Substitutions in a minibinder against a diguanylate cyclase

The target is a diguanylate cyclase from Enterobacter hormaechei.

Target sequence: PIESTIDNFKSINDNWGHLVGDRVILAVVDIIKDSIRDNDIFARLGGEEFGLLLPDTDGKQAIAVAERIRQNVQQRTGPGYHYALPVKVTLSIGVCSAIQNNVNSNDIMRDVDEALYEAKHNGKNRIVIRQAECS

Starting binder sequence: PTAVERYLRRLLELAEKAESGEELSRQDWQDLATIIYLLEPYLSREAFQQFIVELAETKAMPPGGERRRRLAQLIRKVMAAVRAHLQ

The predicted pose of the binder on its target:
């Protein structure tokens, strides 16, 4: 699974108001949907957090999808860009890969959460990758 | 009055505030950004994109007379562009 969050989203709302924040979310949703395939499962998990499941996708392929999403958001948002916003938008992304038979769902969710937390706290606008741990 | 008329009145208030030498509050900046987005249907894509560029550049300036002057100019450009569309 892949989890992502919009970097500095509270600051965007504080500086520009909730309507602008809503436009940021819509832009990110549009970019993610444009970056994935029909069989991929996409969900908004909270206000600024998104989840993605990639069936039949190995870890290398998952990293490529996450990097494409990160780059597209960075490259398509902001003043003078396709998604006209008063600020550049970036995502922090956590990626966890595991063989389903070897790892339970709680371990996978913990590891992807930890990867996302690390991405946010090591500078944002980046991807962190974890292998799911066996208990 | 229509929603557009209310937005234009609020923009005028903000322009006059800046022209009077008063800095816009956090809420004023939020209102300004919000109204520009709500007025997007009355603007060409090119004008809307340019106004967002100018909004971002103006916000990044330090508070003071030059920022206030640039801000008033931006607001009045938005108002003029919307009014031209409504004729």
């Amino acid at each position: 699974p892949i989890e992502s969050t919009i970097d500095n989203f509270k600051s965007i709302n504080d500086n520009w108001g909730h309507l602008v924040g809503d436009r940021v979310i819509l832009a990110v949703v549009d970019i993610i949907k444009d970056s994935i395939r029909d069989n991929d499962i996409f969900a908004r998990l909270g206000g600024e957090e998104f989840g993605l499941l990639l069936p039949d996708t190995d870890g290398k392929q998952a990293i490529a999808v996450a990097e494409r999403i990160r780059q597209n958001v960075q490259q398509r948002t902001g003043p003078g860009y396709h998604y006209a916003l008063p600020v550049k938008v970036t995502l922090s992304i956590g990626v966890c890969s595991a063989i389903q038979n070897n790892v339970n769902s709680n371990d996978i969710m913990r590891d992807v959460d930890e990867a996302l937390y690390e991405a946010k706290h090591n500078g944002k606008n980046r991807i962190v990758i974890r292998q799911a741990e066996c208990s | 009055p229509t929603a557009v008329e209310r937005y234009l009145r609020r923009l005028l208030e903000l322009a006059e505030k800046a022209e009077s030498g008063e800095e816009l509050s956090r809420q004023d900046w939020q209102d300004l950004a919000t109204i520009i987005y709500l007025l997007e249907p009355y603007l060409s894509r090119e004008a809307f994109q340019q106004f967002i560029v100018e909004l971002a550049e103006t916000k990044a300036m330090p508070p003071g007379g030059e920022r206030r002057r640039r801000l008033a100019q931006l607001i009045r450009k938005v108002m003029a562009a919307v009014r031209a569309h409504l004729q």

All structures and binding effects described here are inferred by computation, and none is measured.

Candidate 1 makes the substitution Q30R in the binder's second helix and is predicted to boost binding over the starting design. Gln30 hydrogen-bonds to the backbone of target Asp14 and rests against target Trp16 and Gly17, and Arg30 does the same. These contacts therefore do not explain the gain, although a positive charge near the acidic Asp14 may help. Q30R is kept, and this candidate becomes the reference, the best design so far, on which new candidates are built and against which they are judged.

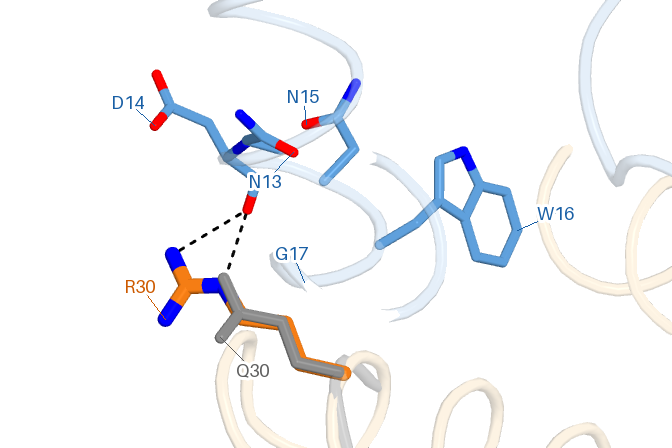
Q30R beside target residues Asn13 through Gly17, with the old side chain in gray, the new one in orange and the target's residues in blue. In every panel, a dashed line is a polar contact in that particular model; a bond that most other predictions lack is treated as absent in the text.

Candidate 2, E40A in the second helix, is computed to be strongly unfavorable. In the reference, Glu40 forms a salt bridge with target Arg23, whereas the alanine variant cannot be placed on the target with confidence. Alanine has neither the charge nor the reach to pair with an arginine, which suggests that this bridge helps hold the binder in position. Glu40 stays.

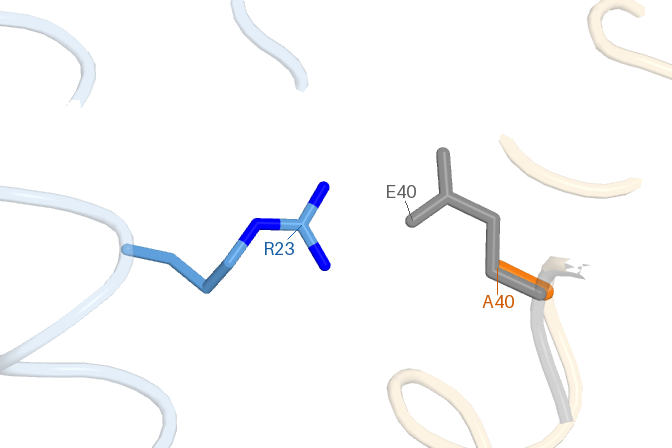
E40A and target Arg23, with the variant overlaid on the reference pose.

Candidate 3 combines A33M in the second helix with R45H in the third, and it underperforms in silico by a wide margin. Ala33 lies against target Trp16, while Arg45 hydrogen-bonds to both the backbone and the side chain of target His82. With both replaced, no reliable bound arrangement emerges. Methionine may be too bulky for the space beside the tryptophan, or histidine too short to reproduce the arginine's bonds, but the two effects cannot be separated. Neither substitution is kept.

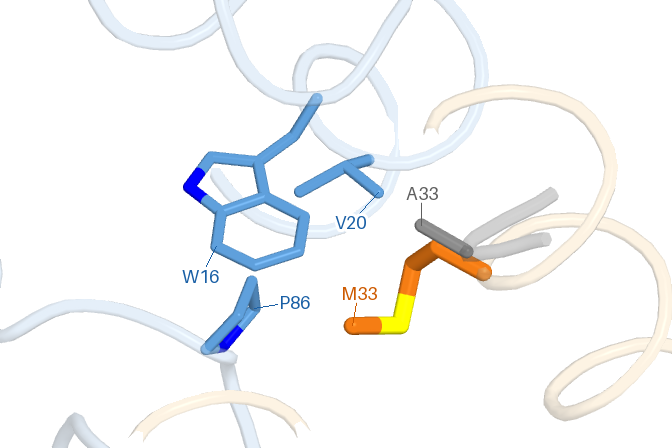
A33M with target Trp16, Val20 and Pro86.

Candidate 4 carries R26A in the second helix and leaves predicted binding about the same. Arg26 only grazes target Asp14, and Ala26 makes no consistent contact with the target. Removing a long, charged side chain at so little cost suggests that this position is peripheral. The reference is unchanged.

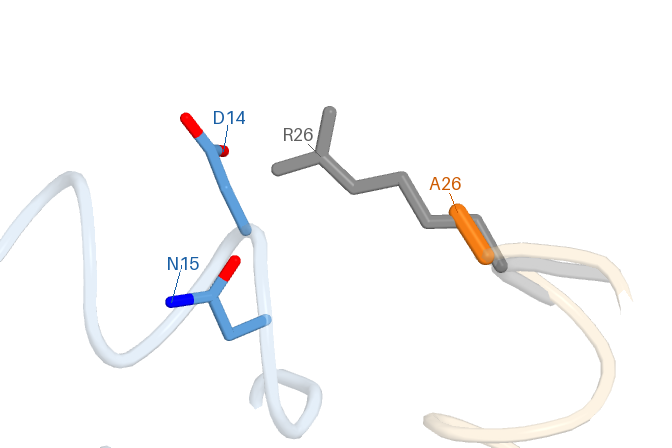
R26A near target Asp14 and Asn15.

Candidate 5, R30M, is far less likely to bind, by the model. Arg30 bonds to the backbone of target Asp14 while lying along Trp16 and Gly17, but the methionine variant has no dependable placement. Methionine is long and flexible enough to offer similar packing, yet its side chain cannot donate a hydrogen bond. Both glutamine and arginine can, so a donor is probably what this site needs. Arg30 is retained.

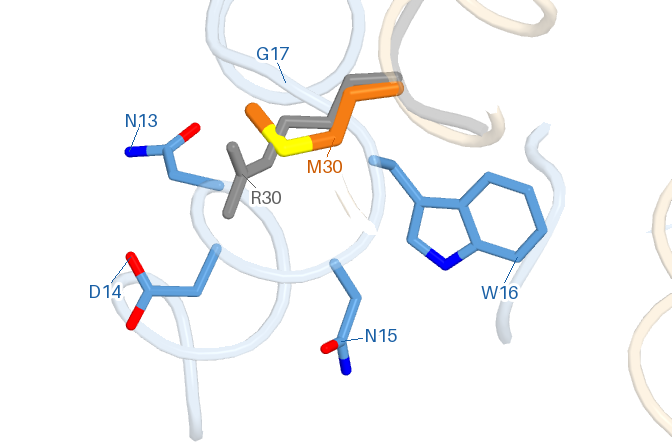
R30M alongside the target stretch from Asn13 to Gly17.

Candidate 6 places K59H in the third helix, and the modelled interface improves. Lys59 sits against target Trp16, and His59 keeps that partner. A compact aromatic ring may fit the tryptophan's indole better than a flexible, charged chain does, and it has less freedom to lose on binding. This is an inference, since no new contact appears. The candidate becomes the reference, carrying Q30R and K59H.

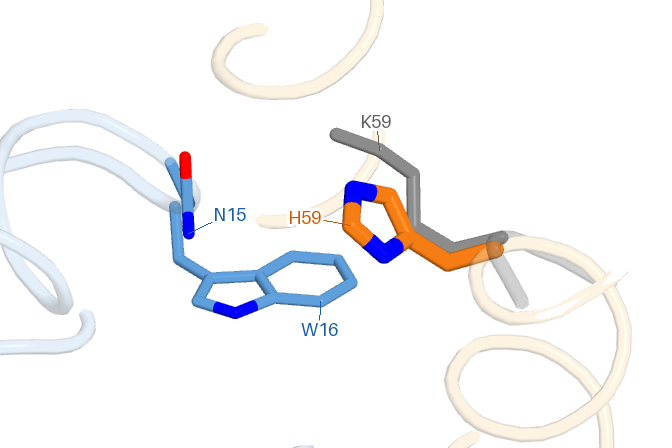
K59H with target Asn15 and Trp16.

Candidate 7 pairs Y37F in the second helix with H59P in the third and is predicted to diminish binding sharply. Tyr37 contacts target Leu19, Val20 and Arg23 and hydrogen-bonds to the backbone of Ala84, while His59 meets target Trp16. The variant yields no trustworthy complex in which to follow these contacts. Phenylalanine keeps the ring but lacks the hydroxyl. Proline removes the imidazole and, having no backbone amide hydrogen, tends to distort a helix. This comparison alone cannot assign the loss to either change, and the pair is set aside.

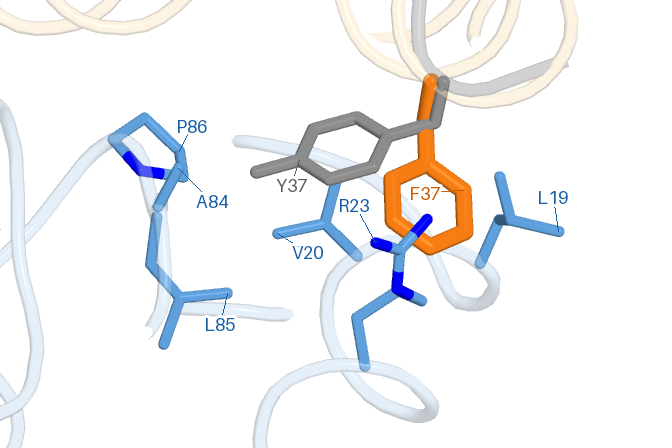
Y37F overlaid on the reference pose, among target Leu19, Val20, Arg23, Ala84, Leu85 and Pro86.

Candidate 8, R26V, is computed to be roughly neutral. Arg26 brushes target Asp14 and Asn15 in the current reference, and Val26 brushes only Asp14. As with alanine, there seems to be little interaction here to lose, and the reference keeps Arg26.

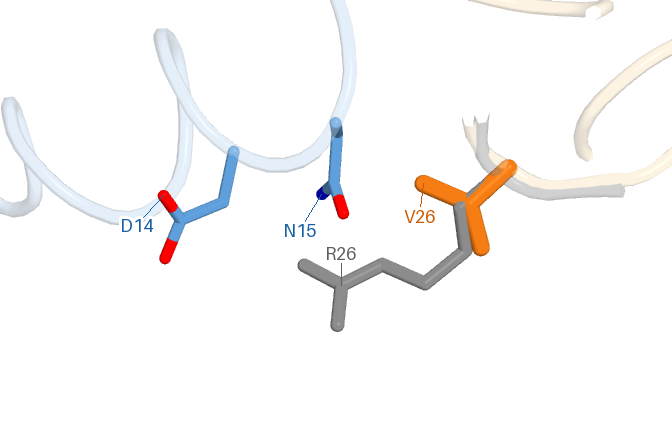
R26V beside target Asp14 and Asn15.

Candidate 9 joins E40L with Q49R in the third helix, and the modelled interface deteriorates severely. Before the change, Glu40 pairs with target Arg23, and Gln49 makes only glancing contact with target Tyr81, His82 and Ala84. Afterward the binder's position is uncertain. Leucine cannot form a salt bridge, so the result agrees with that of E40A, though a contribution from the new arginine cannot be excluded. Both substitutions are dropped.

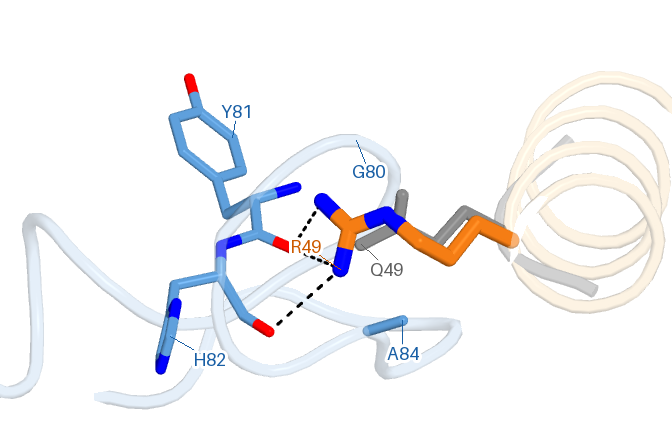
Q49R with target Gly80, Tyr81, His82 and Ala84.

Candidate 10, Y37V, underperforms in silico. Val37 still touches target Leu19 and Arg23, but it gives up the tyrosine's contact with Val20 and its hydrogen bond to the Ala84 backbone. Binder Phe48 gains a contact with target Arg23, which does not make up the difference. A short, branched side chain probably cannot span the gap between the target helix bearing Val20 and the loop bearing Ala84, and valine is also a modest helix former. The reference stands.

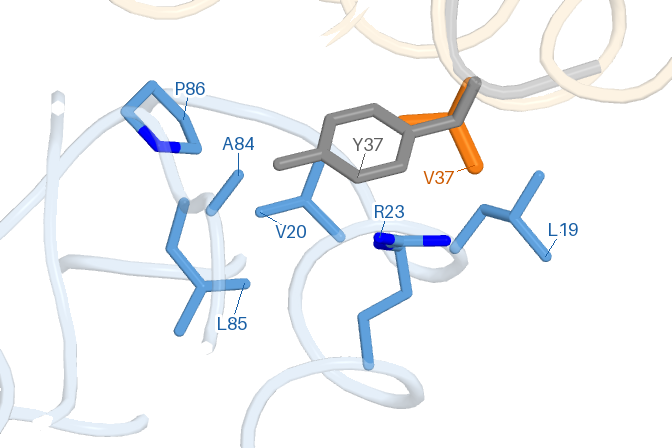
Y37V among target Leu19, Val20, Arg23, Ala84, Leu85 and Pro86.

Candidate 11 pairs Y37F with A56S in the third helix and is more likely to bind, by the model. Phe37 keeps target Val20 and Arg23, loses Leu19 and the bond to Ala84, and now rests against Leu85 and Pro86. Ser56 preserves the alanine's contacts with target Pro79 and Pro86 and adds a hydrogen bond to the Pro86 backbone. A nonpolar ring plausibly suits the leucine and proline, and serine supplies a donor with little extra bulk, but neither substitution can be credited separately. Because Phe37 is acceptable here, H59P becomes the likelier cause of the loss in candidate 7. The new reference carries Q30R, Y37F, A56S and K59H.

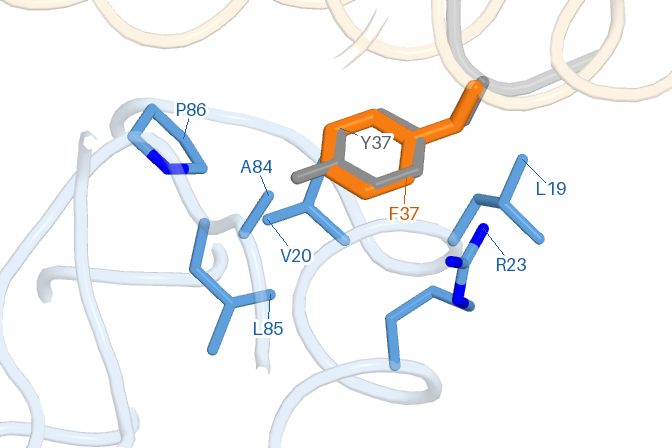
Y37F with target Leu19, Val20, Arg23, Ala84, Leu85 and Pro86.

Candidate 12, with R30E and R45K, is computed to be highly unfavorable. It replaces the arginines that hydrogen-bond to target Asp14 and His82, and the model finds no convincing way to seat the result. Glutamate is not a donor and would bring negative charge close to Asp14, so a loss fits the earlier reading of position 30. Lysine keeps the charge at position 45 but lacks arginine's broad, planar bonding group. Either or both could be responsible, and both arginines stay.

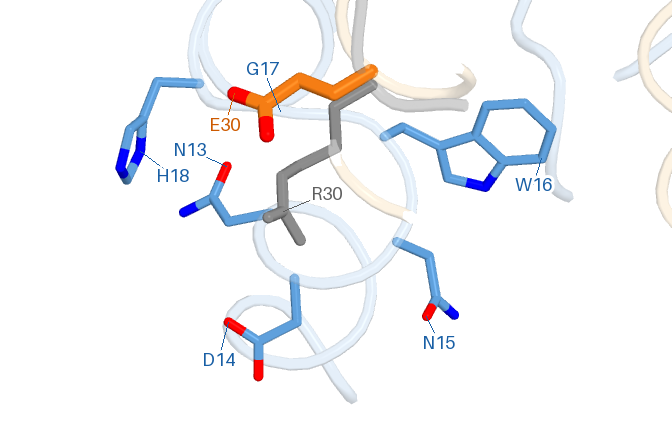
R30E next to target residues Asn13 through His18.

Candidate 13 introduces R45D and F48R, both in the third helix, and is predicted to diminish binding. Asp45 makes no lasting contact where Arg45 bonds to target His82, and Arg48 only skims target Ala84 where Phe48 lies against it. A hydrogen bond from binder Gln49 to the backbone of target Tyr81, present in the current reference, also disappears. The pair seems to loosen the hold on this whole target loop, though the share of each substitution is unknown. Neither is carried forward.

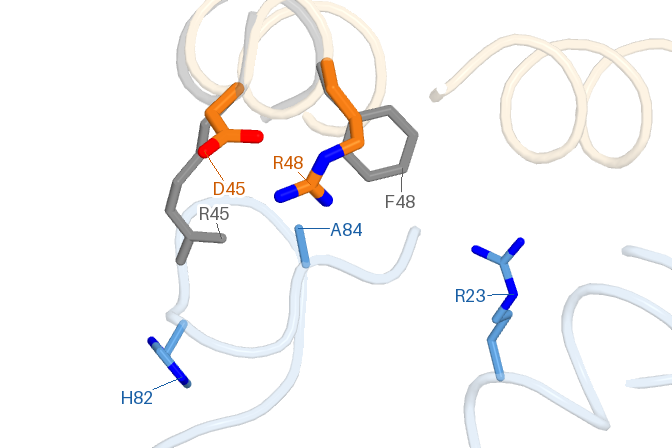
F48R and R45D with target Arg23, His82 and Ala84.

Candidate 14, R26Q, performs on a par with the reference in silico. Gln26 forms a hydrogen bond to the backbone of target Asp14, replacing the arginine's faint contacts with Asp14 and Asn15. The new bond brings no clear benefit, perhaps because at the rim of an interface it merely replaces a bond to water. Arginine, alanine, valine and glutamine all fare alike here, and Arg26 remains.

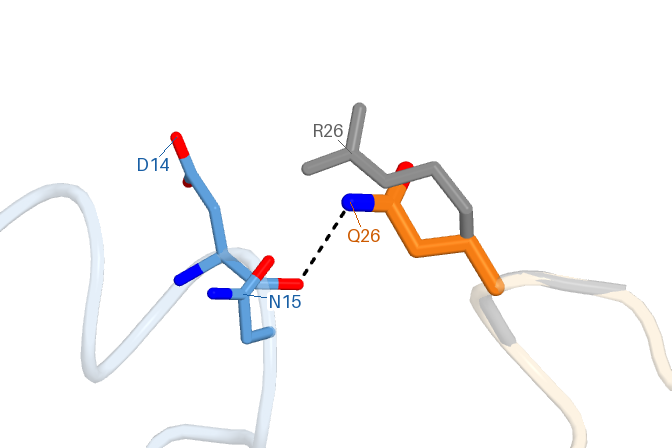
R26Q with target Asp14 and Asn15.

Candidate 15 carries Q49D and is about as likely to bind as the reference, by the model. The bond from Gln49 to the backbone of target Tyr81 is lost, and the shorter Asp49 only just reaches target Ala84. That bond thus appears dispensable, which suggests that the loss in candidate 13 comes mainly from the contacts of positions 45 and 48 themselves. The substitution is not adopted.

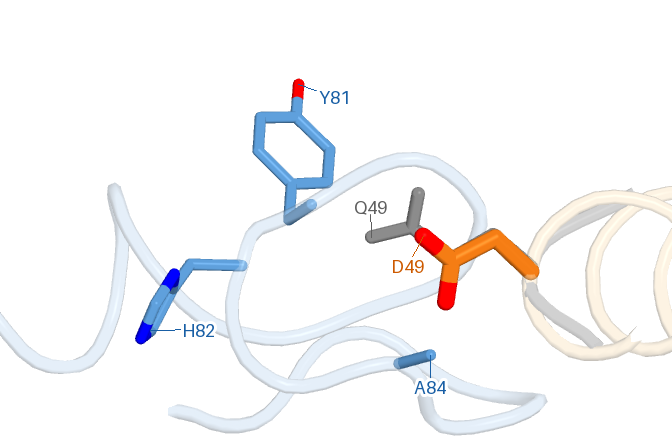
Q49D near target Tyr81, His82 and Ala84.

Candidate 16, E40Q, is computed to be unfavorable. Gln40 still reaches target Arg23, but through a hydrogen bond in place of the salt bridge. Glutamine has nearly the shape of glutamate without its charge, so this comparison points to the charge itself as valuable. The remaining bond may explain why the penalty is milder than with alanine. Glu40 is kept.

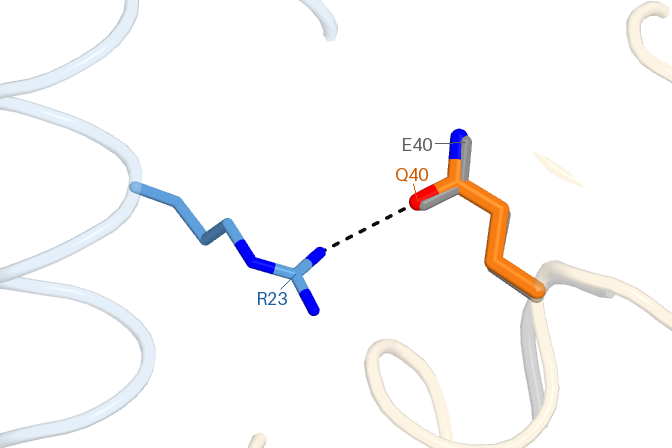
E40Q and target Arg23.

Candidate 17 makes the substitution E54Q in the third helix, and predicted binding is essentially unchanged. Neither Glu54 nor Gln54 has a persistent contact with the target. The same chemical change that is costly at position 40 is tolerated here, presumably because this glutamate has no partner across the interface. The reference stays as it is.

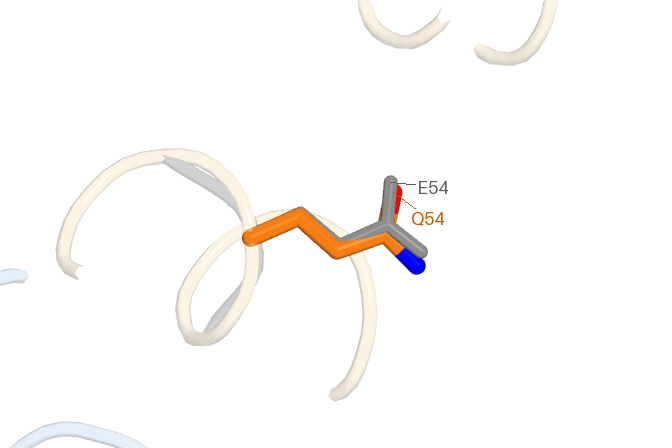
E54Q on the binder, with no target residue near enough to be drawn.

Candidate 18 places L38Q in the second helix, and the modelled interface deteriorates. Gln38 lies against target Leu19 just as Leu38 does, and binder Phe37 even gains a contact with Leu19, so no missing partner accounts for the result. A likely reason is that a polar amide matches a leucine surface less well than another leucine does. Leu38 is retained.

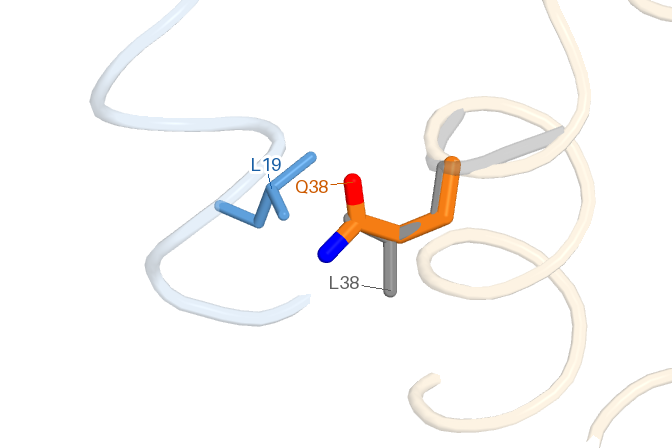
L38Q beside target Leu19.

The best design overall is candidate 11, which carries Q30R, Y37F, A56S and K59H. It outperforms the starting design in silico by a large margin, and its interface is predicted with confidence.

Final binder sequence: PTAVERYLRRLLELAEKAESGEELSRQDWRDLATIIFLLEPYLSREAFQQFIVELSETHAMPPGGERRRRLAQLIRKVMAAVRAHLQ

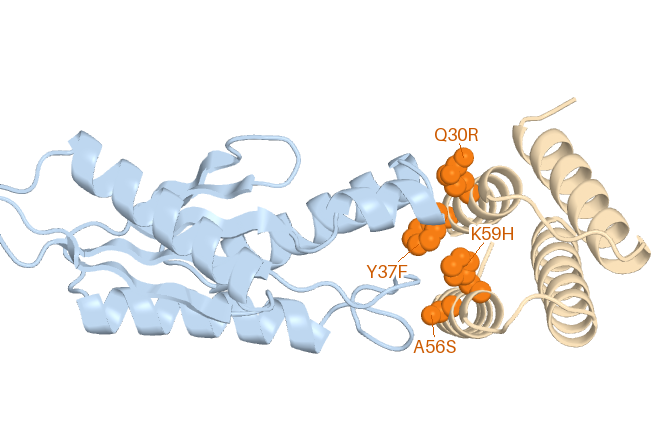
The whole final complex, with the target in pale blue, the binder in pale orange and the side chains that differ from the start as orange spheres.

The predictions favor a binder whose second and third helices cover a largely nonpolar patch, formed by target Trp16, Leu19 and Val20 and the loop from Pro79 to Pro86, with polar anchors around it. The best supported anchors are at binder positions 30 and 40. Position 30 calls for a hydrogen-bond donor to the target Asp14 backbone, with arginine preferred to glutamine. Position 40 calls for a negative charge that reaches target Arg23, as glutamate does. Binder Arg45 against target His82 and binder Phe48 against target Ala84 also look worth keeping, although they are changed only in paired substitutions.

Within the patch, the model prefers an aromatic ring at binder position 37 to span the target's helix and loop, leucine over glutamine at 38 against target Leu19, and histidine over lysine at 59 against target Trp16. Phe37 is favored together with Ser56, a small donor to the target Pro86 backbone. Binder Ala33, Thr34, Ile52, Val53 and Leu55 complete the packing, but their individual preferences are untested. Positions 26, 49 and 54 tolerate the single substitutions tried and gain nothing clear from them.

The predictions argue against removing the donor at 30, neutralizing 40, shrinking 37 or making 38 polar. With less certainty, they also argue against added bulk at 33, proline at 59 and replacement of Arg45 or Phe48.